Interviewer: The target is the transcriptional regulator MraZ: MQTDYFERKLDDKRRLTIPAELRAEFASGVVLTRGFGKYLHLYPQQIWDREVESALTGSILDERVADLNVKFRRGKTASALDQKQGRVTIEQHLLDYAGIDREVVAVRAGEYFRLIAAENAE

The starting binder is a nanobody, numbered sequentially along its chain: DVQLVESGGGLVQPGGSLRLSCAASESILSIVFMAWYRQGPGEQRELVAVIMVLGETMYADSVKGRFTISRDNAKNMVYLLMSNLRPEDTAVYYCNRLNGGPWGQGTQVTVSS

Here is the predicted structure of the unmutated complex.
């Protein structure tokens, strides 16, 4: 069964624990970006490279692709899961952008996730 | 290897509406960006609209407010609802993934009085 939804509290170092059943998906790394609204996107590194990075670099002459570049690269972070507990740090500027204090809801969108402050989740 | 078939084009008067459909041969849940493009007579193909898996969208300025892209992931369908059509919207419309592969035949939209 594929995990499509999970809730977590960030620890005192702003780390999100990835559920054990999902860690293989993030084995190559974790990419966090701003969403189009008050939420974040969470990508496995391989999915970011294959689906997002390639799309954003493929047509530099198209103004729409240039706009997407700005949206996805402003504040983007990339990191590895820690080896002990499968955690990834969410930088403060991303938490501020999404309005996330401590409680996070993650909703699967195909091969990536939307991260939302729990009070904004429906 | 995803095949995309466009349909729904036709002849319409200025101010009219059309809904284009794009049927995918496989699941589109793994395709982060789906897009509509168009190519007018003697013009290069241009990006019209983009939609992500959960519905985030971007539009070319020339169609903003008049066109709506949507996707039905369960049915593997992508749509373009076009309203208040103008003669300059006349083109062959294509769907593809944003970092896409081969182009299909597209669907012709002709706006003329």
């Amino acid at each position: 069964m594929q995990t499509d939804y999970f809730e977590r509290k960030l620890d005192d170092k702003r780390r999100l624990t990835i559920p054990a059943e999902l860690r293989a998906e993030f084995a190559s790394g974790v990419v966090l970006t701003r969403g189009f609204g008050k939420y974040l996107h969470l990508y496995p590194q391989q999915i970011w490279d294959r689906e997002v990075e390639s799309a954003l670099t493929g047509s530099i002459l198209d103004e729409r692709v240039a706009d997407l570049n700005v949206k996805f690269r402003r504040g983007k972070t990339a990191s590895a899961l820690d080896q002990k507990q499968g955690r990834v740090t969410i930088e403060q500027h991303l938490l501020d952008y999404a309005g996330i204090d401590r409680e996070v809801v993650a909703v699967r969108a195909g091969e990536y996730f939307r991260l939302i402050a729990a009070e904004n989740a429906e | 290897d995803v095949q995309l078939v466009e349909s729904g084009g036709g002849l319409v008067q200025p101010g009219g509406s059309l809904r284009l459909s794009c049927a995918a041969s496989e699941s589109i849940l793994s395709i982060v960006f789906m897009a509509w493009y168009r190519q007018g007579p003697g013009e290069q193909r241009e990006l019209v609209a983009v939609i992500m898996v959960l519905g985030e969208t971007m539009y070319a300025d020339s169609v903003k407010g008049r066109f709506t892209i949507s996707r039905d992931n369960a049915k593997n369908m992508v749509y373009l609802l076009m309203s208040n059509l103008r003669p300059e919207d006349t083109a062959v419309y294509y769907c593809n993934r944003l970092n896409g592969g081969p182009w299909g035949q597209g669907t012709q939209v002709t706006v003329s009085s």

Where do they meet?

Designer: On a surface of target helices, strands and loops. The binder's CDR1 and CDR3 lie mainly against the helical stretch from Glu51 to Ala55, while CDR2 reaches target Phe36, Tyr39, His41, Tyr112 and Arg114. All structures and binding effects here come from prediction, with no laboratory measurement behind them.

Interviewer: Which way does L54F move binding?

Designer: Sharply downward, by prediction. Leu54 in CDR2 packs against target Ala109 and Arg114, whereas the phenylalanine variant has no reliable pose. A rigid ring may need more room than this spot offers.

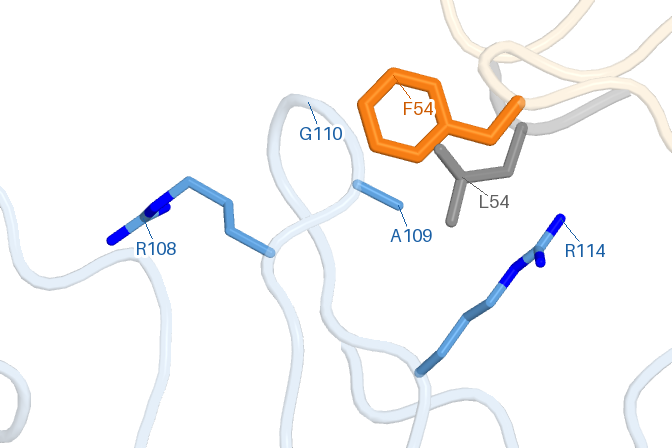
L54F near target Ala109 and Arg114, with the old side chain gray, the new one orange and target residues blue. Only one of the repeated predictions is pictured each time, with dashes for its possible hydrogen bonds; a bond that most other predictions lack is treated as absent in the text.

Interviewer: Is binding diminished by L29S+F33H+V53F?

Designer: Yes, greatly, the prediction says. In CDR1, Leu29 touches target Gly110, and Phe33 rests on target Val52, Ala55 and Phe72. Val53 in CDR2 meets target Ala109 and Tyr112. The variant finds no dependable placement. Polar histidine may suit that oily patch poorly, but any of the replacements could be responsible.

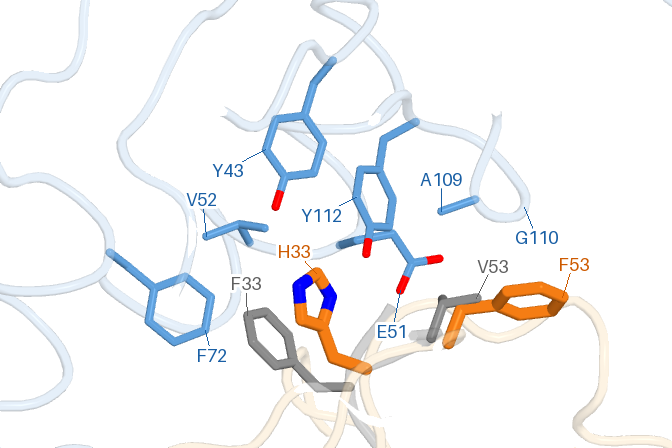
F33H and V53F with target Val52, Phe72, Ala109 and Tyr112.

Interviewer: Is V32L+T57I+L98R predicted to bind more weakly than the running best, or more strongly?

Designer: Far more weakly, by prediction. Val32 in CDR1 contacts target Glu51 and Tyr112, Thr57 in CDR2 grazes target Phe36, and Leu98 in CDR3 lies on target Ala55. The new complex is too uncertain to read. Arginine puts a charge where a nonpolar contact was, though its effect isn't isolated.

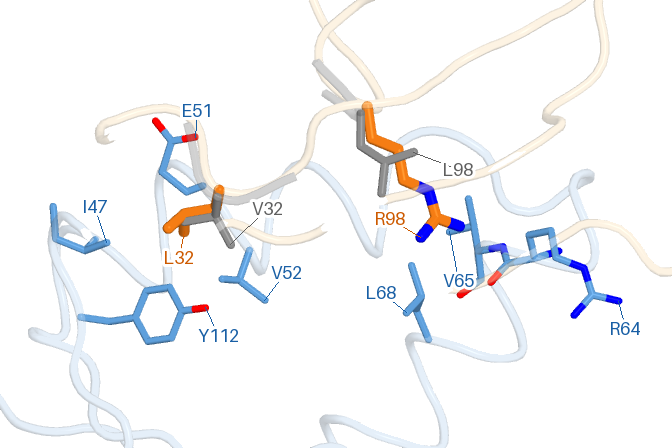
V32L and L98R overlaid on the earlier pose, with target Glu51, Val52 and Tyr112.

Interviewer: How does E56A+R97D affect affinity?

Designer: Predicted affinity falls steeply. Glu56 in CDR2 hydrogen-bonds to target Tyr39 and His41 and forms a salt bridge with target Arg114. Arg97 in CDR3 pairs with target Glu51. No convincing pose remains, plausibly because alanine cannot make those bonds and aspartate would repel the glutamate.

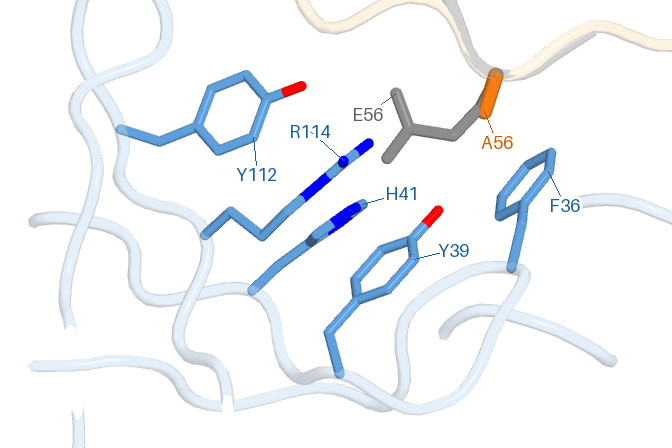
E56A overlaid on the earlier pose, with target Tyr39, His41 and Arg114.

Interviewer: Is the binder improved by V53I+L98E?

Designer: It appears not; modelled binding is much worse. Isoleucine adds bulk where Val53 meets target Ala109 and Tyr112, and glutamate replaces the leucine on target Ala55. With no trustworthy pose, I can only suspect crowding, or an acid too near target Glu51.

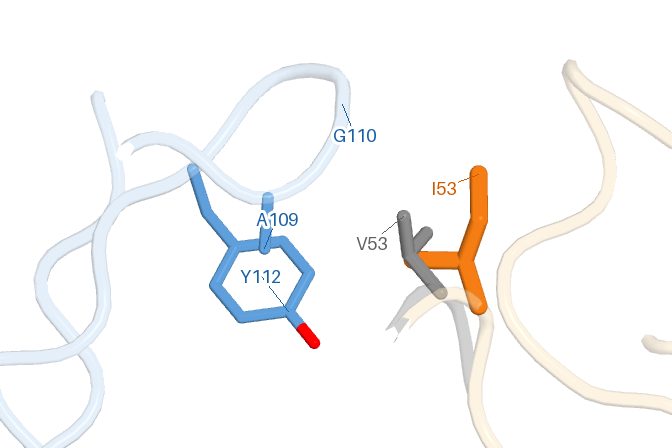
V53I beside target Ala109, Gly110 and Tyr112.

Interviewer: Claim: L29S+M34L is predicted to bind better than the running best. Agree or disagree?

Designer: Disagree; it is predicted to bind worse. Ser29 only brushes target Gly110, where leucine packed, and CDR1 position 34 has no stable contact either way. Binder Phe33 shifts from target Ala55 toward Glu51, and binder Met58 loses target Asp67. The loop may sit differently, through either replacement.

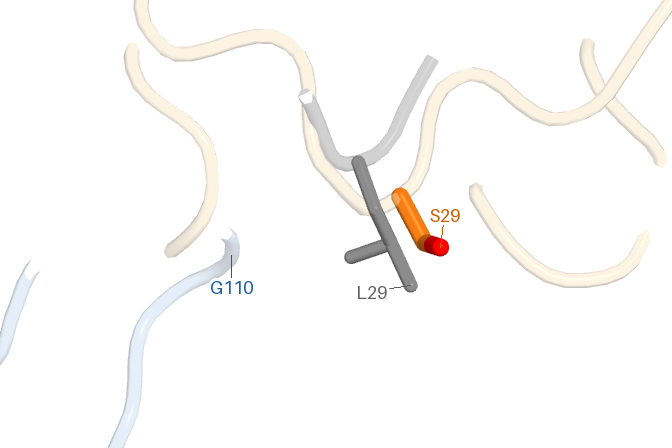
L29S next to target Gly110.

Interviewer: In which direction does I31R take binding?

Designer: Far downward, as computed. Ile31 in CDR1 hardly reaches target Glu51. Arginine might seem a natural partner for that acid, yet the variant has no well-defined pose. The contacts don't explain why.

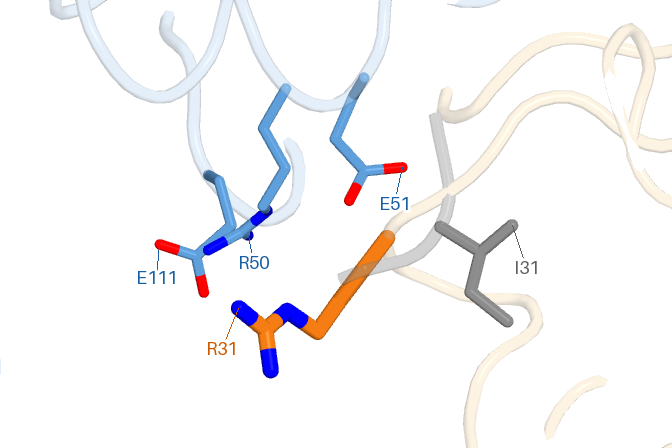
I31R with target Arg50, Glu51 and Glu111.

Interviewer: Does L54G diminish binding?

Designer: No, predicted binding is enhanced, and this becomes the running best. Leucine's packing on target Ala109 and Arg114 gives way to hydrogen bonds from the Gly54 backbone to target Tyr112 and Arg114. Binder Glu56 also gains a bond to target Tyr112, although binder Val32 loses contact with it. Removing the side chain probably lets the loop approach the strand, which would also fit the result with phenylalanine.

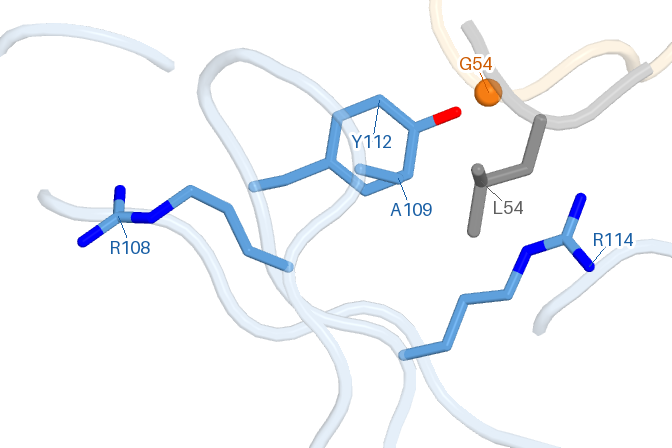
L54G with target Ala109, Tyr112 and Arg114.

Interviewer: Would E56D+T57Y be weaker or stronger than that?

Designer: Stronger, as modelled, so both replacements carry forward. The shorter Asp56 keeps the salt bridge to target Arg114 and the hydrogen bond to Tyr39. It adds a bond to the target's Phe36 backbone, while those to His41 and Tyr112 drop out. Tyr57, like threonine, just skims target Phe36. Nearby, binder Val50 gains target Leu68, and binder Met58 trades target Phe36 for Lys71. The compact acid may fit more snugly, but the credit can't be divided.

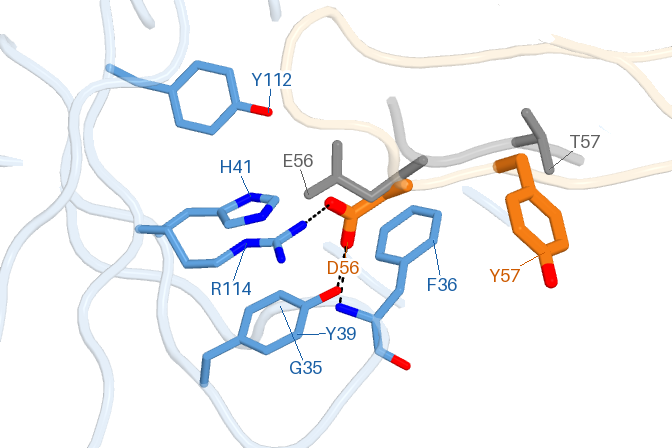
E56D and T57Y with target Phe36, Tyr39, His41 and Arg114.

Interviewer: What is the effect of V32R+G54W on affinity?

Designer: A large predicted decrease. Val32 packs on target Glu51, and Gly54 makes its backbone bonds; the variant cannot be placed with confidence. Tryptophan could block the loop's close approach, though the long, charged Arg32 may also contribute.

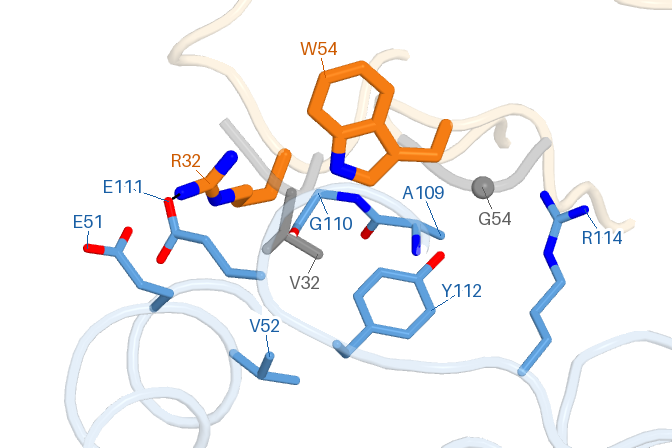
V32R and G54W with target Glu51, Tyr112 and Arg114.

Interviewer: Does V50F+D56M improve the binder?

Designer: Apparently not; computed binding worsens greatly, and no credible pose emerges. Val50 in CDR2 touches target Leu68, where a ring might be cramped. Methionine cannot reproduce Asp56's salt bridge to target Arg114 and is a poor partner for Tyr39's hydroxyl. Either could account for it.

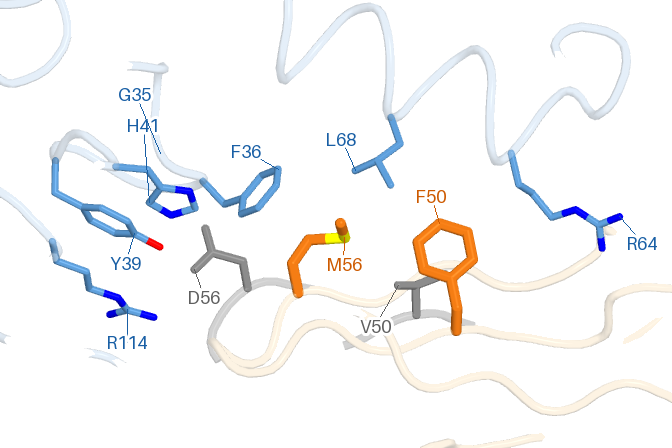
V50F and D56M with target Phe36, Tyr39, Leu68 and Arg114.

Interviewer: Suppose I claim V32I+M58W+L98M is expected to bind better than the running best. Do you agree?

Designer: I agree, on the prediction, and it becomes the running best. Ile32 keeps target Glu51 and regains Tyr112. In CDR2, Met58 packed on target Asp67, Leu68 and Lys71; Trp58 covers Arg64, Leu68 and Lys71 and hydrogen-bonds to Asp67. An indole seems well suited, offering a broad face and an NH donor. Met98 stays on target Ala55. Framework Glu46 picks up target Arg64, while binder Val50 eases off Leu68 and binder Asn99 loses a bond to the Ala55 backbone. The gain belongs to the three replacements together.

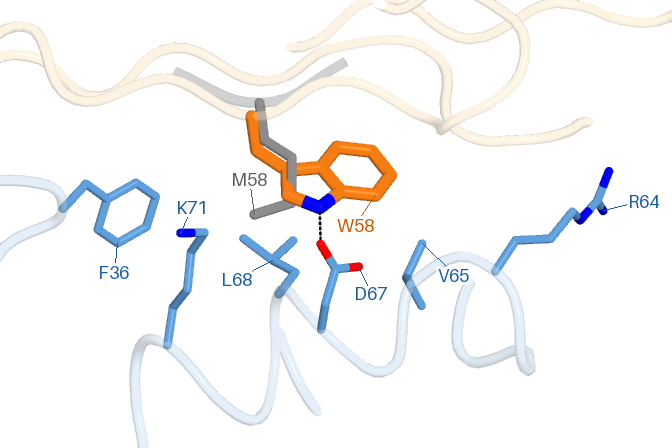
M58W with target Arg64, Asp67, Leu68 and Lys71.

Interviewer: On this background, which way does I31R shift binding?

Designer: Downward, by prediction, though less drastically than before. Ile31 now has no lasting target contact, and Arg31 merely grazes target Glu51 without forming a salt bridge. Perhaps isoleucine helps shape CDR1, but the contacts leave that open.

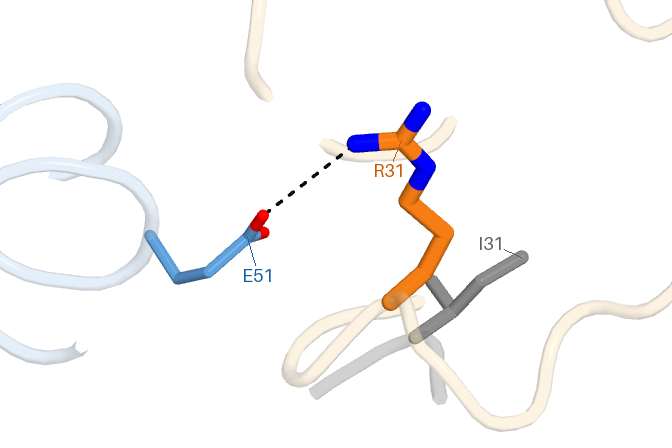
I31R near target Glu51.

Interviewer: Is binding reduced in G54T+G55A?

Designer: Yes, heavily, in the prediction. Gly54 bonds to target Tyr112 and Arg114, and its CDR2 neighbor Gly55 lightly touches Arg114. The variant's placement is unresolved. Glycines permit backbone angles that other residues resist, so either replacement may distort this turn.

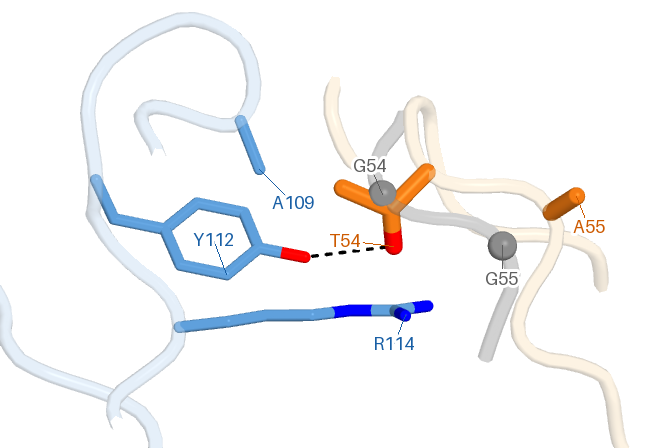
G54T and G55A with target Ala109, Tyr112 and Arg114.

Interviewer: Weaker or stronger for V50M+D56S+Y57S?

Designer: It is expected to be much weaker. Met50 reaches target Phe36, where valine only brushed Leu68, and position 57 stays marginal. Ser56 hydrogen-bonds to target Tyr39 and Arg114, but lacks the salt bridge and the bonds that aspartate makes in the running best to His41 and the Phe36 backbone. That suggests the charge matters, although no variant removes it alone.

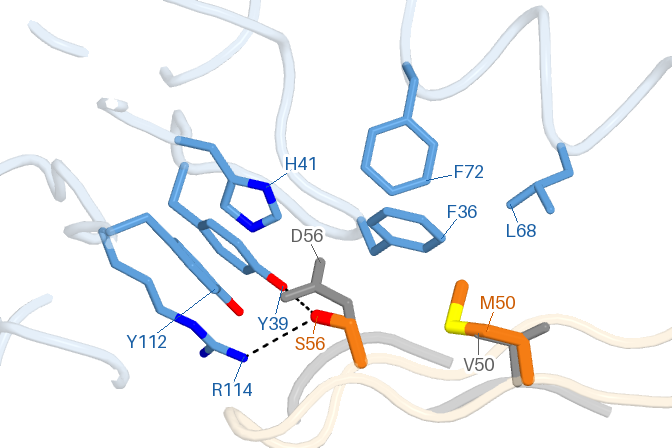
V50M and D56S with target Phe36, Tyr39, His41 and Arg114.

Interviewer: How would you judge the effect of V53D+R97K on affinity?

Designer: Modelled affinity drops a long way. Val53 packed on target Tyr112; Asp53 instead meets target Gly110 and bonds to the Glu111 backbone, close to that residue's own negative charge. Lys97 doesn't maintain arginine's salt bridge to target Glu51. Binder Ile32 and Gly54 also lose their contacts with target Tyr112. Repulsion and the missing bridge are both plausible causes.

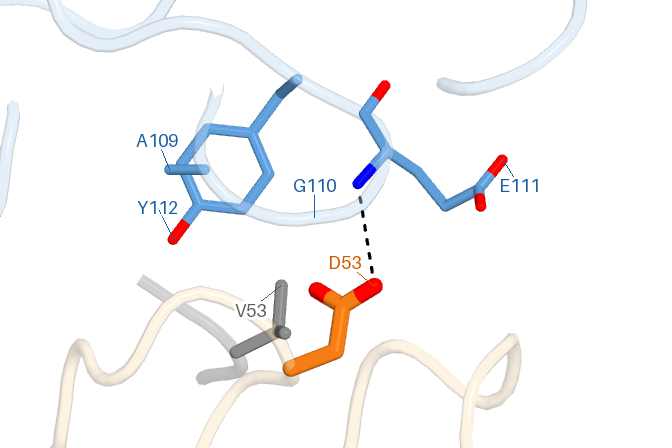
V53D with target Gly110, Glu111 and Tyr112.

Interviewer: Is the binder improved by L29A?

Designer: It appears not; predicted binding is about the same, so the running best stands. By now Leu29 scarcely touches target Gly110, and alanine does likewise. This CDR1 side chain seems to contribute little here.

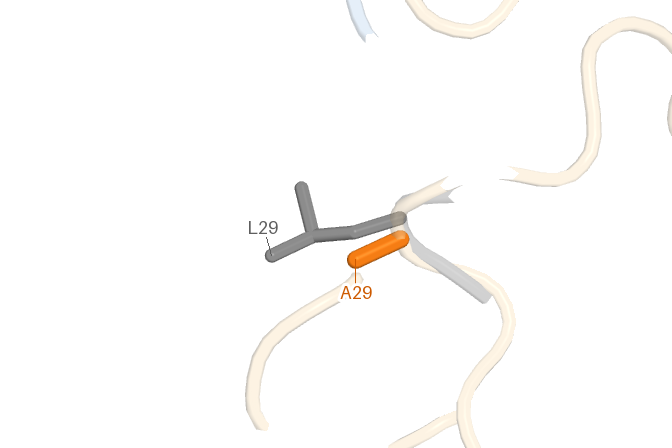
L29A, with no target residue close enough to be drawn.

Interviewer: Which design is best overall?

Designer: The one carrying V32I+L54G+E56D+T57Y+M58W+L98M: DVQLVESGGGLVQPGGSLRLSCAASESILSIIFMAWYRQGPGEQRELVAVIMVGGDYWYADSVKGRFTISRDNAKNMVYLLMSNLRPEDTAVYYCNRMNGGPWGQGTQVTVSS

It is predicted to bind far better than the start, and its interface is modelled with confidence.

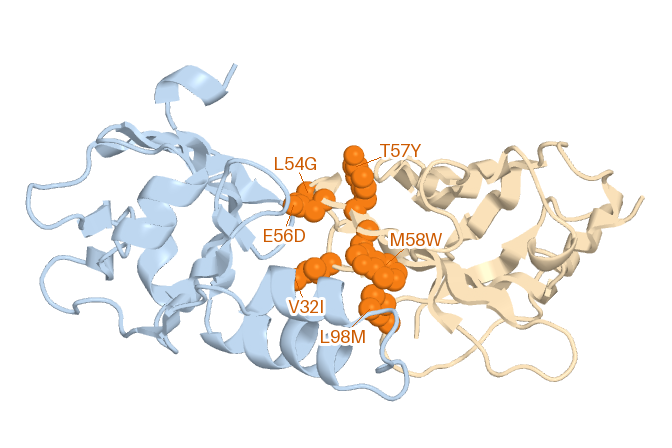
The whole final complex, with the target pale blue, the binder pale orange and side chains that differ from the start as orange spheres.

Interviewer: What does this target want from a binder?

Designer: The predictions favor a close-fitting CDR2. That means glycine at binder position 54, bonding through its backbone to target Tyr112 and Arg114, and an acid at 56, aspartate in the best design, among target Tyr39, His41 and Arg114. Tryptophan at 58 lies across target Arg64, Leu68 and Lys71 and bonds to Asp67.

Around these, they favor nonpolar side chains: binder Ile32 and Val53 against target Tyr112, Phe33 and Met52 against target Phe72, and Met98 on target Ala55. Binder Arg97 and Glu46 supply salt bridges to target Glu51 and Arg64.

They disfavor an aromatic ring at binder position 54 and arginine at 31. Less certainly, since these came in combination, they argue against losing the acid at 56 or the arginine at 97, replacing Gly55, enlarging position 50 or 53, and putting a charge at 32, 53 or 98.